The target is a DUF7683 domain-containing protein from Streptomyces.

Target sequence: MRFLISRYANGADTPDSVADVFALSVDDASELLGIPPARITDVYPLKGAQADAFRRLTGIGLDLDRYEYFLEAEAD

Starting nanobody, numbered sequentially along the chain: ELQLVESGGGLVQAGGSLTVSCAASGFTLSSYNMGWSRQAPGKERELVAAIYLDGSTNYADTVKGRFTISRDNAKNTLYLQMNSLKPEDTAMYYCAASGIRSSELIVDWYNYWGQGTQVTVSG

Folding the sequences together gives this model.
């Protein structure tokens, strides 16, 4: 299982980047989303607490003033 | 423990060449997307070159054809060869690594940074 993050400029209907967060483990994603690993099956917005946890787990700050971000699990 | 240390910056005349280096410690450089960014006074940081896990590269249009990114895995070192330097290339140059795999030149995906090395192009 791998995780994709997509980034949308505010008002955009297509992402300007879709990237593989290869350093994010299933356990990291479970902590980040508050969802057991087996239940991570959808596309999840990263806002507020999720964005804070994402920065703590990955070191990557999300610029929520300029962008919307979504995390999605993909089967290997 | 992950550290990136740039070196090789300096003063060079327009039209000249310079190579900057980045020594990585605490990780294997070839396991990350690596890049070089630059920041001139009063400007935003700009990612000018990237080398990806598969060895492919990408360059900003402003440096394409003049700059070459490369890595030496045995020395755990990243390089930027800069040719045909212009005064507008004057900037602090930073080595960067990303925990996110992307093919775009997006500086926001880079989360590990060095302290930078100054390149000044006169004339």
């Amino acid at each position: 299982m791998r995780f994709l993050i997509s980034r949308y400029a505010n008002g955009a209907d297509t992402p300007d980047s879709v990237a593989d967060v290869f350093a994010l483990s299933v356990d990291d994603a479970s902590e980040l989303l508050g969802i057991p690993p087996a239940r991570i099956t959808d596309v999840y917005p990263l806002k507020g607490a999720q964005a804070d946890a994402f920065r703590r787990l990955t070191g990557i700050g999300l610029d929520l003033d300029r962008y919307e971000y979504f995390l999605e699990a993909e089967a290997d | 423990e992950l550290q990136l240390v740039e070196s090789g910056g300096g003063l060079v005349q327009a039209g000249g060449s310079l190579t900057v280096s980045c020594a990585a410690s605490g990780f294997t450089l070839s396991s990350y997307n690596m890049g070089w960014s630059r920041q001139a006074p009063g400007k935003e940081r700009e990612l000018v070159a990237a080398i990806y896990l598969d060895g492919s590269t990408n360059y900003a249009d402003t440096v394409k054809g003049r700059f070459t990114i490369s890595r030496d895995n045995a020395k755990n070192t990243l390089y930027l060869q800069m040719n045909s330097l212009k005064p507008e290339d004057t900037a602090m140059y930073y080595c960067a690594a990303s925990g996110i795999r992307s093919s775009e030149l997006i500086v926001d995906w880079y989360n590990y940074w060095g302290q930078g090395t100054q390149v000044t192009v006169s004339g």

All structures and binding outcomes here are predicted, not measured.

Is complex formation with the target favored or disfavored by Glu104Thr in the binder's CDR3?

Prediction: Strongly disfavored. In the starting design, our first baseline, Glu104 rests against target Ser17 and hydrogen-bonds to it. With threonine, no reliable complex emerges, perhaps because this short, neutral side chain cannot replace the carboxylate.

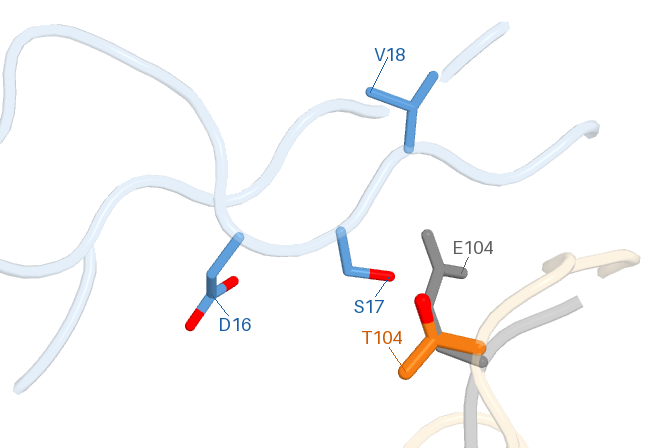
Glu104Thr near target Asp16, Ser17 and Val18, with the old side chain gray, the new one orange and target residues blue. In every panel, a dashed line is a polar contact in that particular model; a bond that most other predictions lack is treated as absent in the text.

What is the effect of Ile100Leu, in CDR3, on binding?

Prediction: Positive. Both side chains lie against target Ala19, Val21 and Ile60, so leucine's different branching may simply fit this hydrophobic patch better. Binder Tyr32, Ile106 and Trp109 also gain contacts with target Phe22, Ser17 and Ala19, respectively. This variant becomes the baseline.

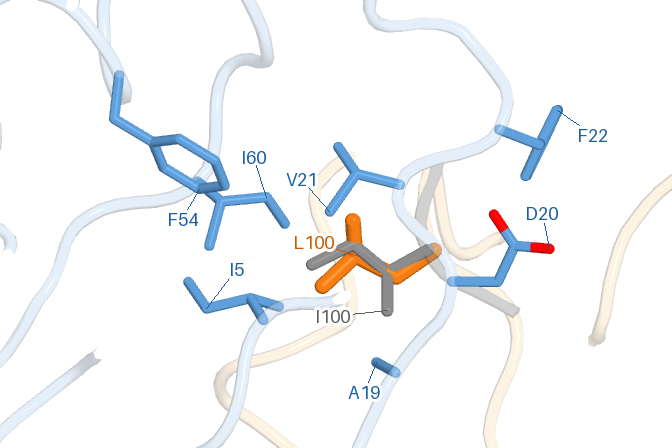
Ile100Leu beside target Ala19, Val21 and Ile60.

Is the CDR3 variant Ser102Gly + Asn111Gly a better binder than the baseline?

Prediction: No, it is a much poorer one. In the baseline, Ser102 touches target Ala19, while Asn111 hydrogen-bonds to the backbone of target Thr58 and meets Gly59 and Ile60. The variant cannot be placed on the target with confidence. Glycine removes both side chains and may loosen the loop, but neither mutation can be blamed alone.

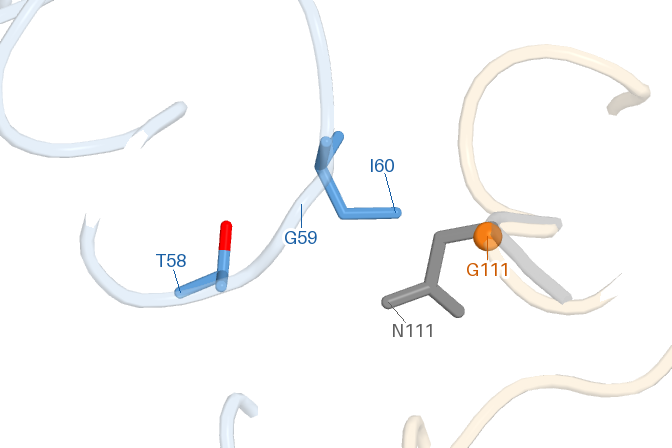
Asn111Gly, overlaid on the baseline pose, near target Thr58, Gly59 and Ile60.

What is the expected effect of Arg101Phe + Glu104Leu, both in CDR3?

Prediction: Expected to diminish binding greatly. Binder Arg101 forms a backbone-to-backbone hydrogen bond with target Asp20 and leans on Phe22, while binder Glu104 bonds to target Ser17. The variant has no dependable bound arrangement. Leucine's side chain cannot hydrogen-bond, which plausibly contributes.

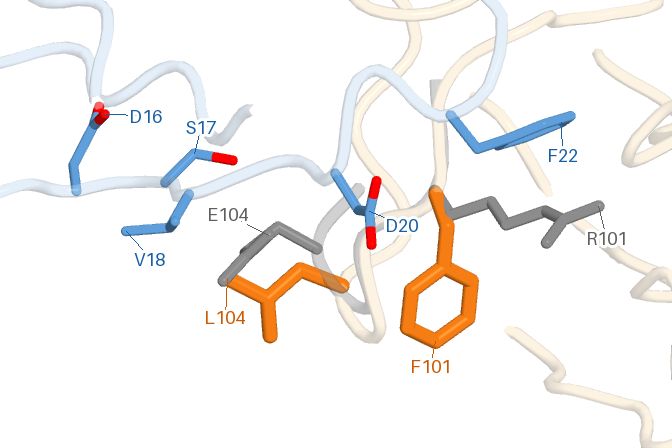
Arg101Phe + Glu104Leu with target Ser17, Asp20 and Phe22.

Does Gly99Thr + Glu104Asp, in CDR3, favor or disfavor complex formation?

Prediction: It favors it. Binder Asp104 keeps the hydrogen bond and packing with target Ser17 using a shorter acidic side chain. Thr99 only grazes the target, as glycine did. Elsewhere, binder Glu44 gains a salt bridge to target Arg66, and binder Tyr32 eases off target Phe22. The contacts do not show which mutation helps, and both enter the baseline.

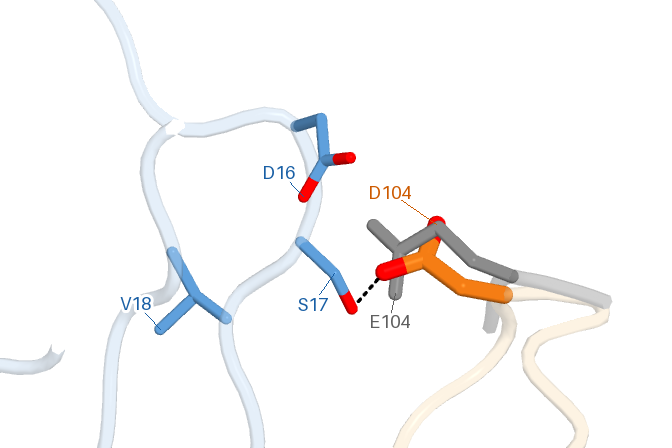
Glu104Asp beside target Asp16, Ser17 and Val18.

In brief, how does Ser102Val + Trp109Phe, in CDR3, affect binding?

Prediction: Very negatively. Binder Trp109 spans target Ile5, Arg7, Ser17, Ala19, Ile60 and Tyr69 and hydrogen-bonds to Ser17, while binder Ser102 sits against Ala19. No convincing complex forms after the change. Phenylalanine is smaller and lacks the indole NH, and valine may crowd its site, so either could be responsible.

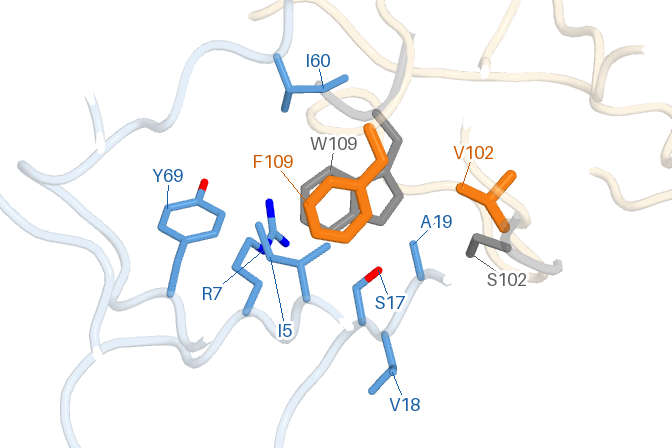
Ser102Val + Trp109Phe among target Ile5, Arg7, Ser17, Ala19, Ile60 and Tyr69.

Does Arg101Val make a better binder than the baseline?

Prediction: No, a poorer one. The backbone hydrogen bond to target Asp20 survives, but the contact with target Phe22 goes. Valine is probably too short to lie along the ring as arginine does.

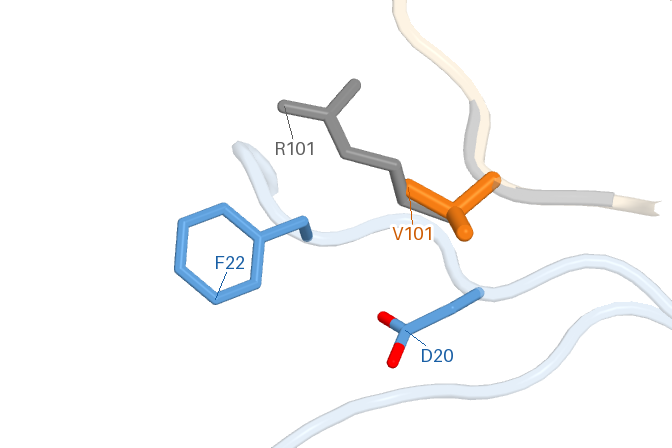
Arg101Val beside target Asp20 and Phe22.

What should we expect Leu100Val to do to binding?

Prediction: It should diminish binding. Valine still meets target Ala19, Val21 and Ile60, so the contact partners do not explain the drop. One carbon smaller, it may fill the patch less completely. Leu100 stays.

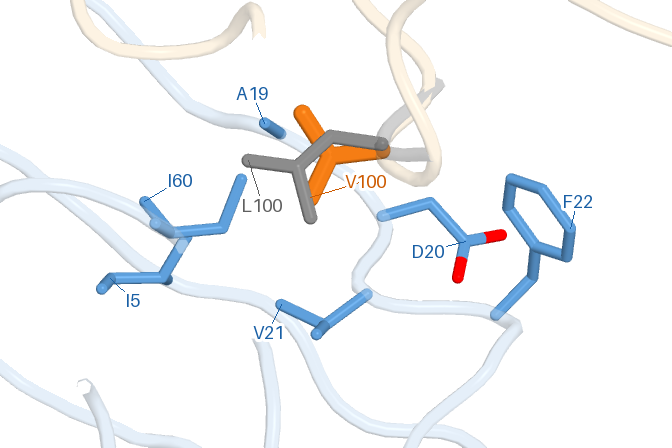
Leu100Val beside target Ala19, Val21 and Ile60.

Is complex formation favored or disfavored by Asn33Thr + Leu53Thr + Thr99Gly, in CDR1, CDR2 and CDR3 respectively?

Prediction: Favored. Binder positions 33 and 53 had no lasting contact, but now Thr33 brushes target Phe22 and Thr53 settles against it. Where Thr99 made only glancing contact, Gly99 forms backbone hydrogen bonds with the backbone of target Phe22 and Ala23. Binder Ser102 gains hydrogen bonds to target Ser17 and the Val18 backbone, although the salt bridge to target Arg66 is lost.

Earlier designs had Gly99 without these backbone bonds, which suggests that the mutations cooperate to let the loop sit closer. All three carry forward into the baseline.

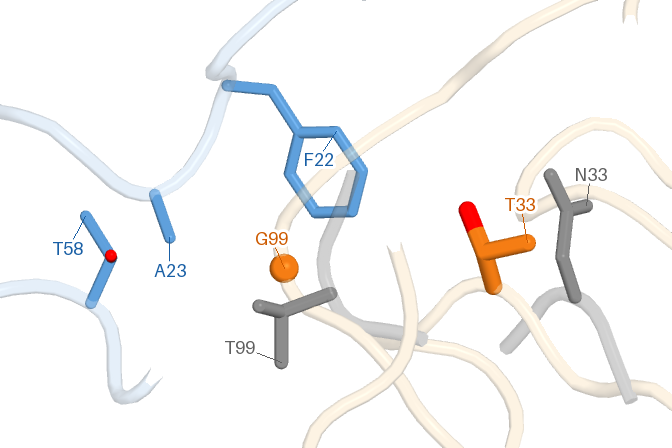
Thr99Gly + Asn33Thr near target Phe22, Ala23 and Thr58.

What is the effect on binding of Ser31Thr + Gly99Phe, in CDR1 and CDR3?

Prediction: Strongly negative. Phe99 loses the backbone bonds to target Phe22 and Ala23 and only skims Asp20 and Phe22, while binder position 31 loses its faint touch on Phe22. Binder Thr53 leaves target Phe22, and binder Ser102 loses its bond to target Ser17, although binder Tyr32 and Ile106 pick up contacts with those residues. A bulky ring may hold the backbones apart, but Ser31Thr could also contribute.

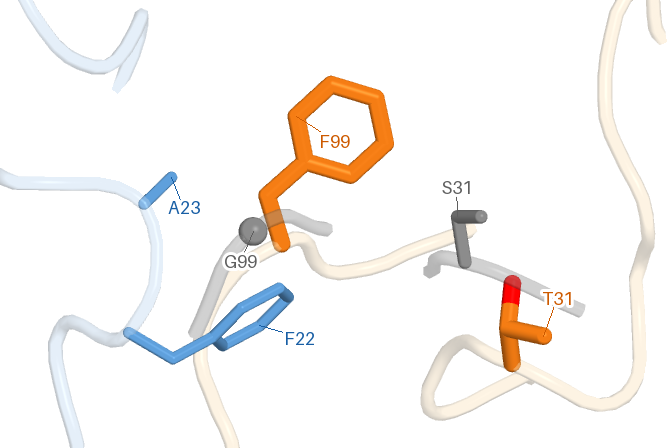
Ser31Thr + Gly99Phe near target Phe22 and Ala23.

Is the Arg101Asn + Ser102Thr + Trp109Leu variant a better binder than the baseline?

Prediction: No, it is far poorer. These CDR3 mutations alter the side chain on target Phe22, the serine bonded to target Ser17 and Val18, and the broad indole contact together. With no trustworthy pose for the variant, the loss cannot be divided among them.

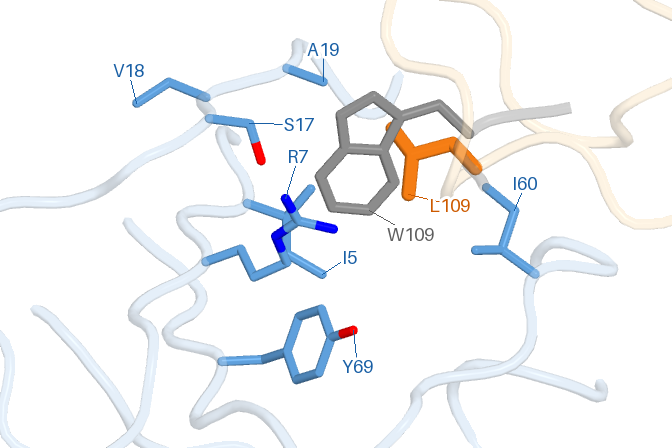
Trp109Leu among target Ile5, Arg7, Ser17, Ala19, Ile60 and Tyr69.

What is the expected effect of Tyr32Thr + Ser102Asn, in CDR1 and CDR3?

Prediction: Expected to weaken binding sharply. In the baseline, Tyr32 only brushes target Phe22, whereas Ser102 bonds to target Ser17 and Val18 and rests on Ala19. The variant finds no clear placement. Asparagine may be too large for the serine's niche, though the loss of tyrosine could matter too.

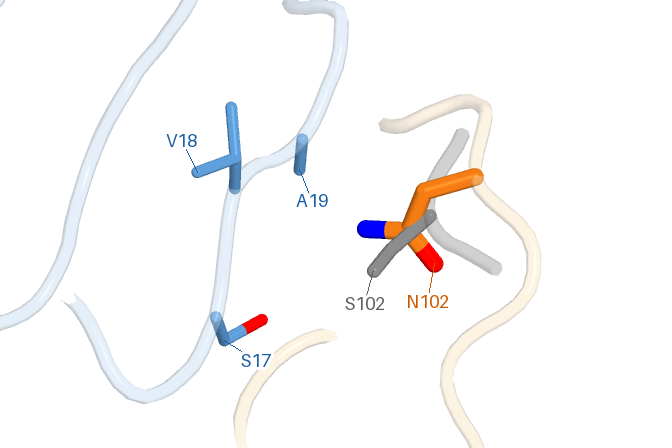
Ser102Asn beside target Ser17, Val18 and Ala19.

Is complex formation favored or disfavored by Arg101Lys?

Prediction: Neither; it is about the same. Lysine keeps the backbone bond to target Asp20 and the contact with Phe22, suggesting that another long, positively charged side chain can do arginine's job. The baseline retains Arg101.

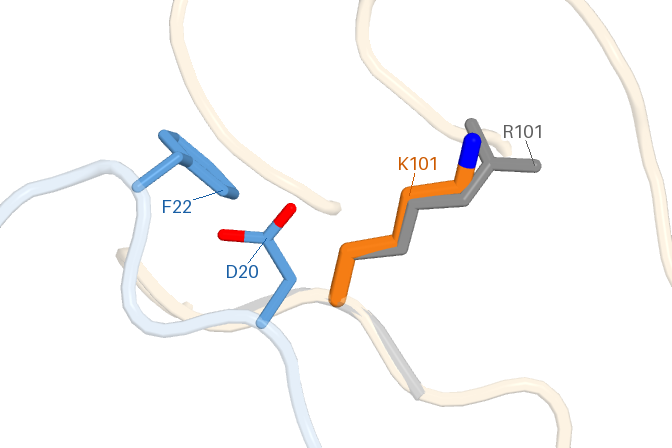
Arg101Lys beside target Asp20 and Phe22.

In brief, what is the effect of Ser31Thr + Thr33Leu, both in CDR1?

Prediction: Strongly negative. Thr31 keeps a light touch on target Phe22, while Leu33 has no stable contact. Binder Thr53 also loses Phe22, and binder Gly99 loses its backbone bonds to target Phe22 and Ala23. These peripheral CDR1 positions seem to influence how the other loops sit.

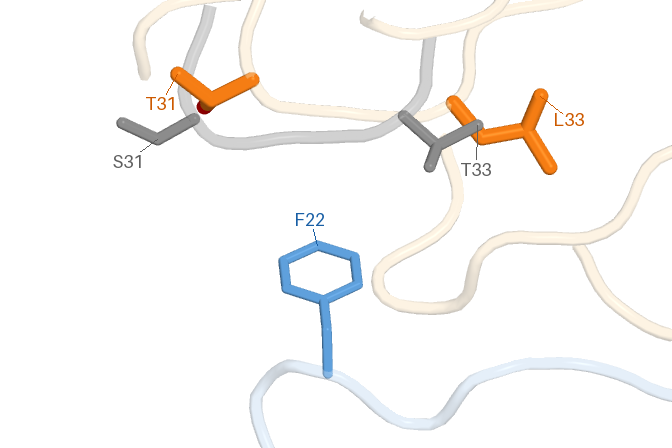
Ser31Thr + Thr33Leu near target Phe22.

Does Tyr32Ser + Arg101Tyr give a better binder than the baseline?

Prediction: No, a poorer one. Binder Ser32 still grazes target Phe22. Binder Tyr101 keeps the backbone bond to target Asp20 and the Phe22 contact, and adds packing against Asp20. The contacts do not account for the decline.

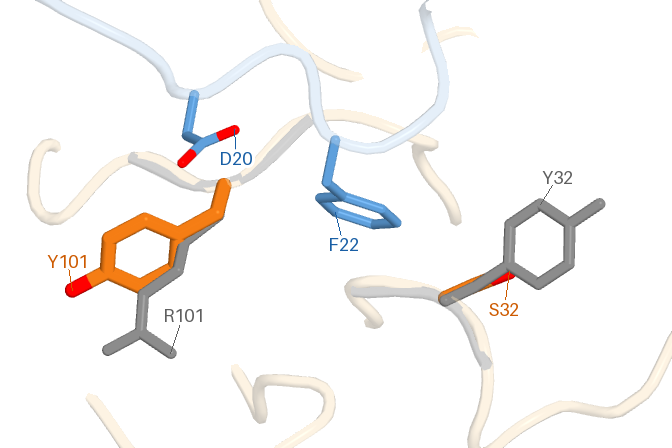
Tyr32Ser + Arg101Tyr near target Asp20 and Phe22.

What should we expect from Arg101Tyr + Asp104Thr + Ile106Pro, all in CDR3?

Prediction: Greatly diminished binding. In the baseline these positions meet target Asp20 and Phe22, Ser17, and Arg7, respectively, but the variant yields no credible complex. Threonine at 104 was already damaging alone, and proline may also distort the loop.

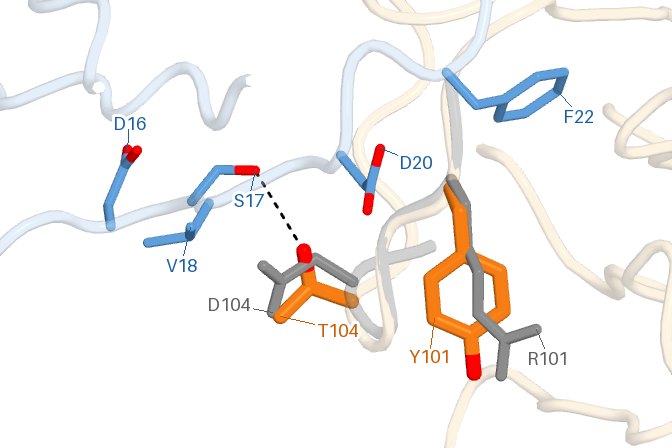
Arg101Tyr + Asp104Thr with target Ser17, Asp20 and Phe22.

Does Tyr110Ile, in CDR3, favor or disfavor complex formation?

Prediction: It strongly disfavors it. Binder Tyr110 makes only marginal contact with target Ile60, yet isoleucine leaves the binding pose uncertain. So slight a contact explains little, and the tyrosine may instead support the loop's shape.

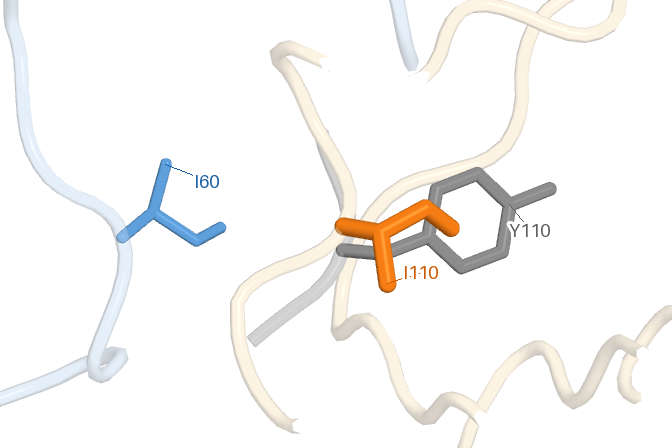
Tyr110Ile near target Ile60.

What is the effect of Tyr110Phe on binding?

Prediction: Strongly negative. Phenylalanine grazes target Ile60 just as tyrosine does, so the contacts offer no explanation. Both replacements at 110 lack the hydroxyl, which hints at a structural role for it within the binder.

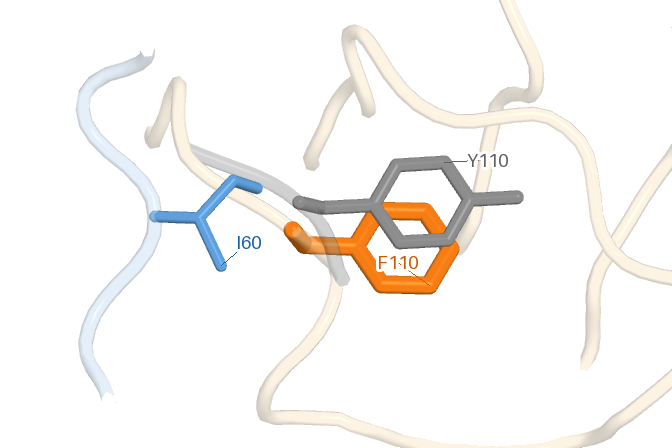
Tyr110Phe near target Ile60.

The best design in the series carries Asn33Thr + Leu53Thr + Ile100Leu + Glu104Asp, with position 99 back at its starting glycine. It is predicted to bind far better than the start, and its interface is modelled with confidence.

Final sequence: ELQLVESGGGLVQAGGSLTVSCAASGFTLSSYTMGWSRQAPGKERELVAAIYTDGSTNYADTVKGRFTISRDNAKNTLYLQMNSLKPEDTAMYYCAASGLRSSDLIVDWYNYWGQGTQVTVSG

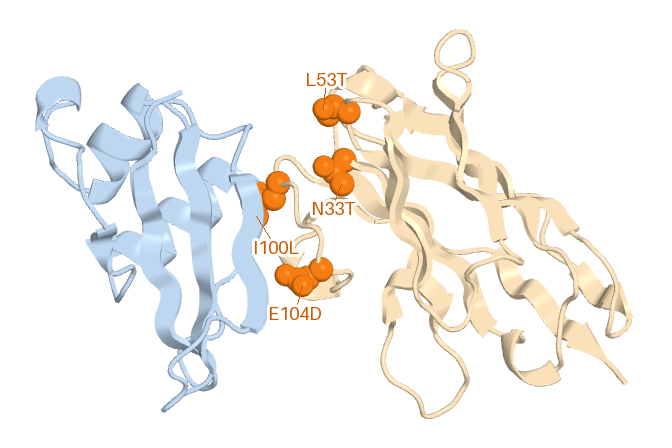
The whole final complex, with the target pale blue, the binder pale orange and side chains that differ from the start as orange spheres.

The predictions favor an interface carried by the binder's CDR3. Gly99 and Arg101 pair with the target backbone at Asp20, Phe22 and Ala23, and lysine serves about as well at 101. Leucine at 100 suits the target's Ala19, Val21 and Ile60 patch better than isoleucine or valine. Around target Ser17, the preferred binder has a small serine at 102, an acid at 104 and the broad, hydrogen-bonding Trp109. Binder Ile106 and Asp108 meet target Arg7, the latter through a salt bridge that no mutation tests, and binder Asn111 bonds to the backbone of target Thr58. Outside CDR3, threonines at 33 and 53 accompany the best fit around target Phe22.

The predictions argue against threonine at binder position 104, valine at 100 or 101, and replacing Tyr110, however little it touches the target. On the less direct evidence of combined mutations, they also discourage threonine at 31, leucine at 33, a bulky ring at 99, and changes to Tyr32, Ser102, Trp109 or Asn111.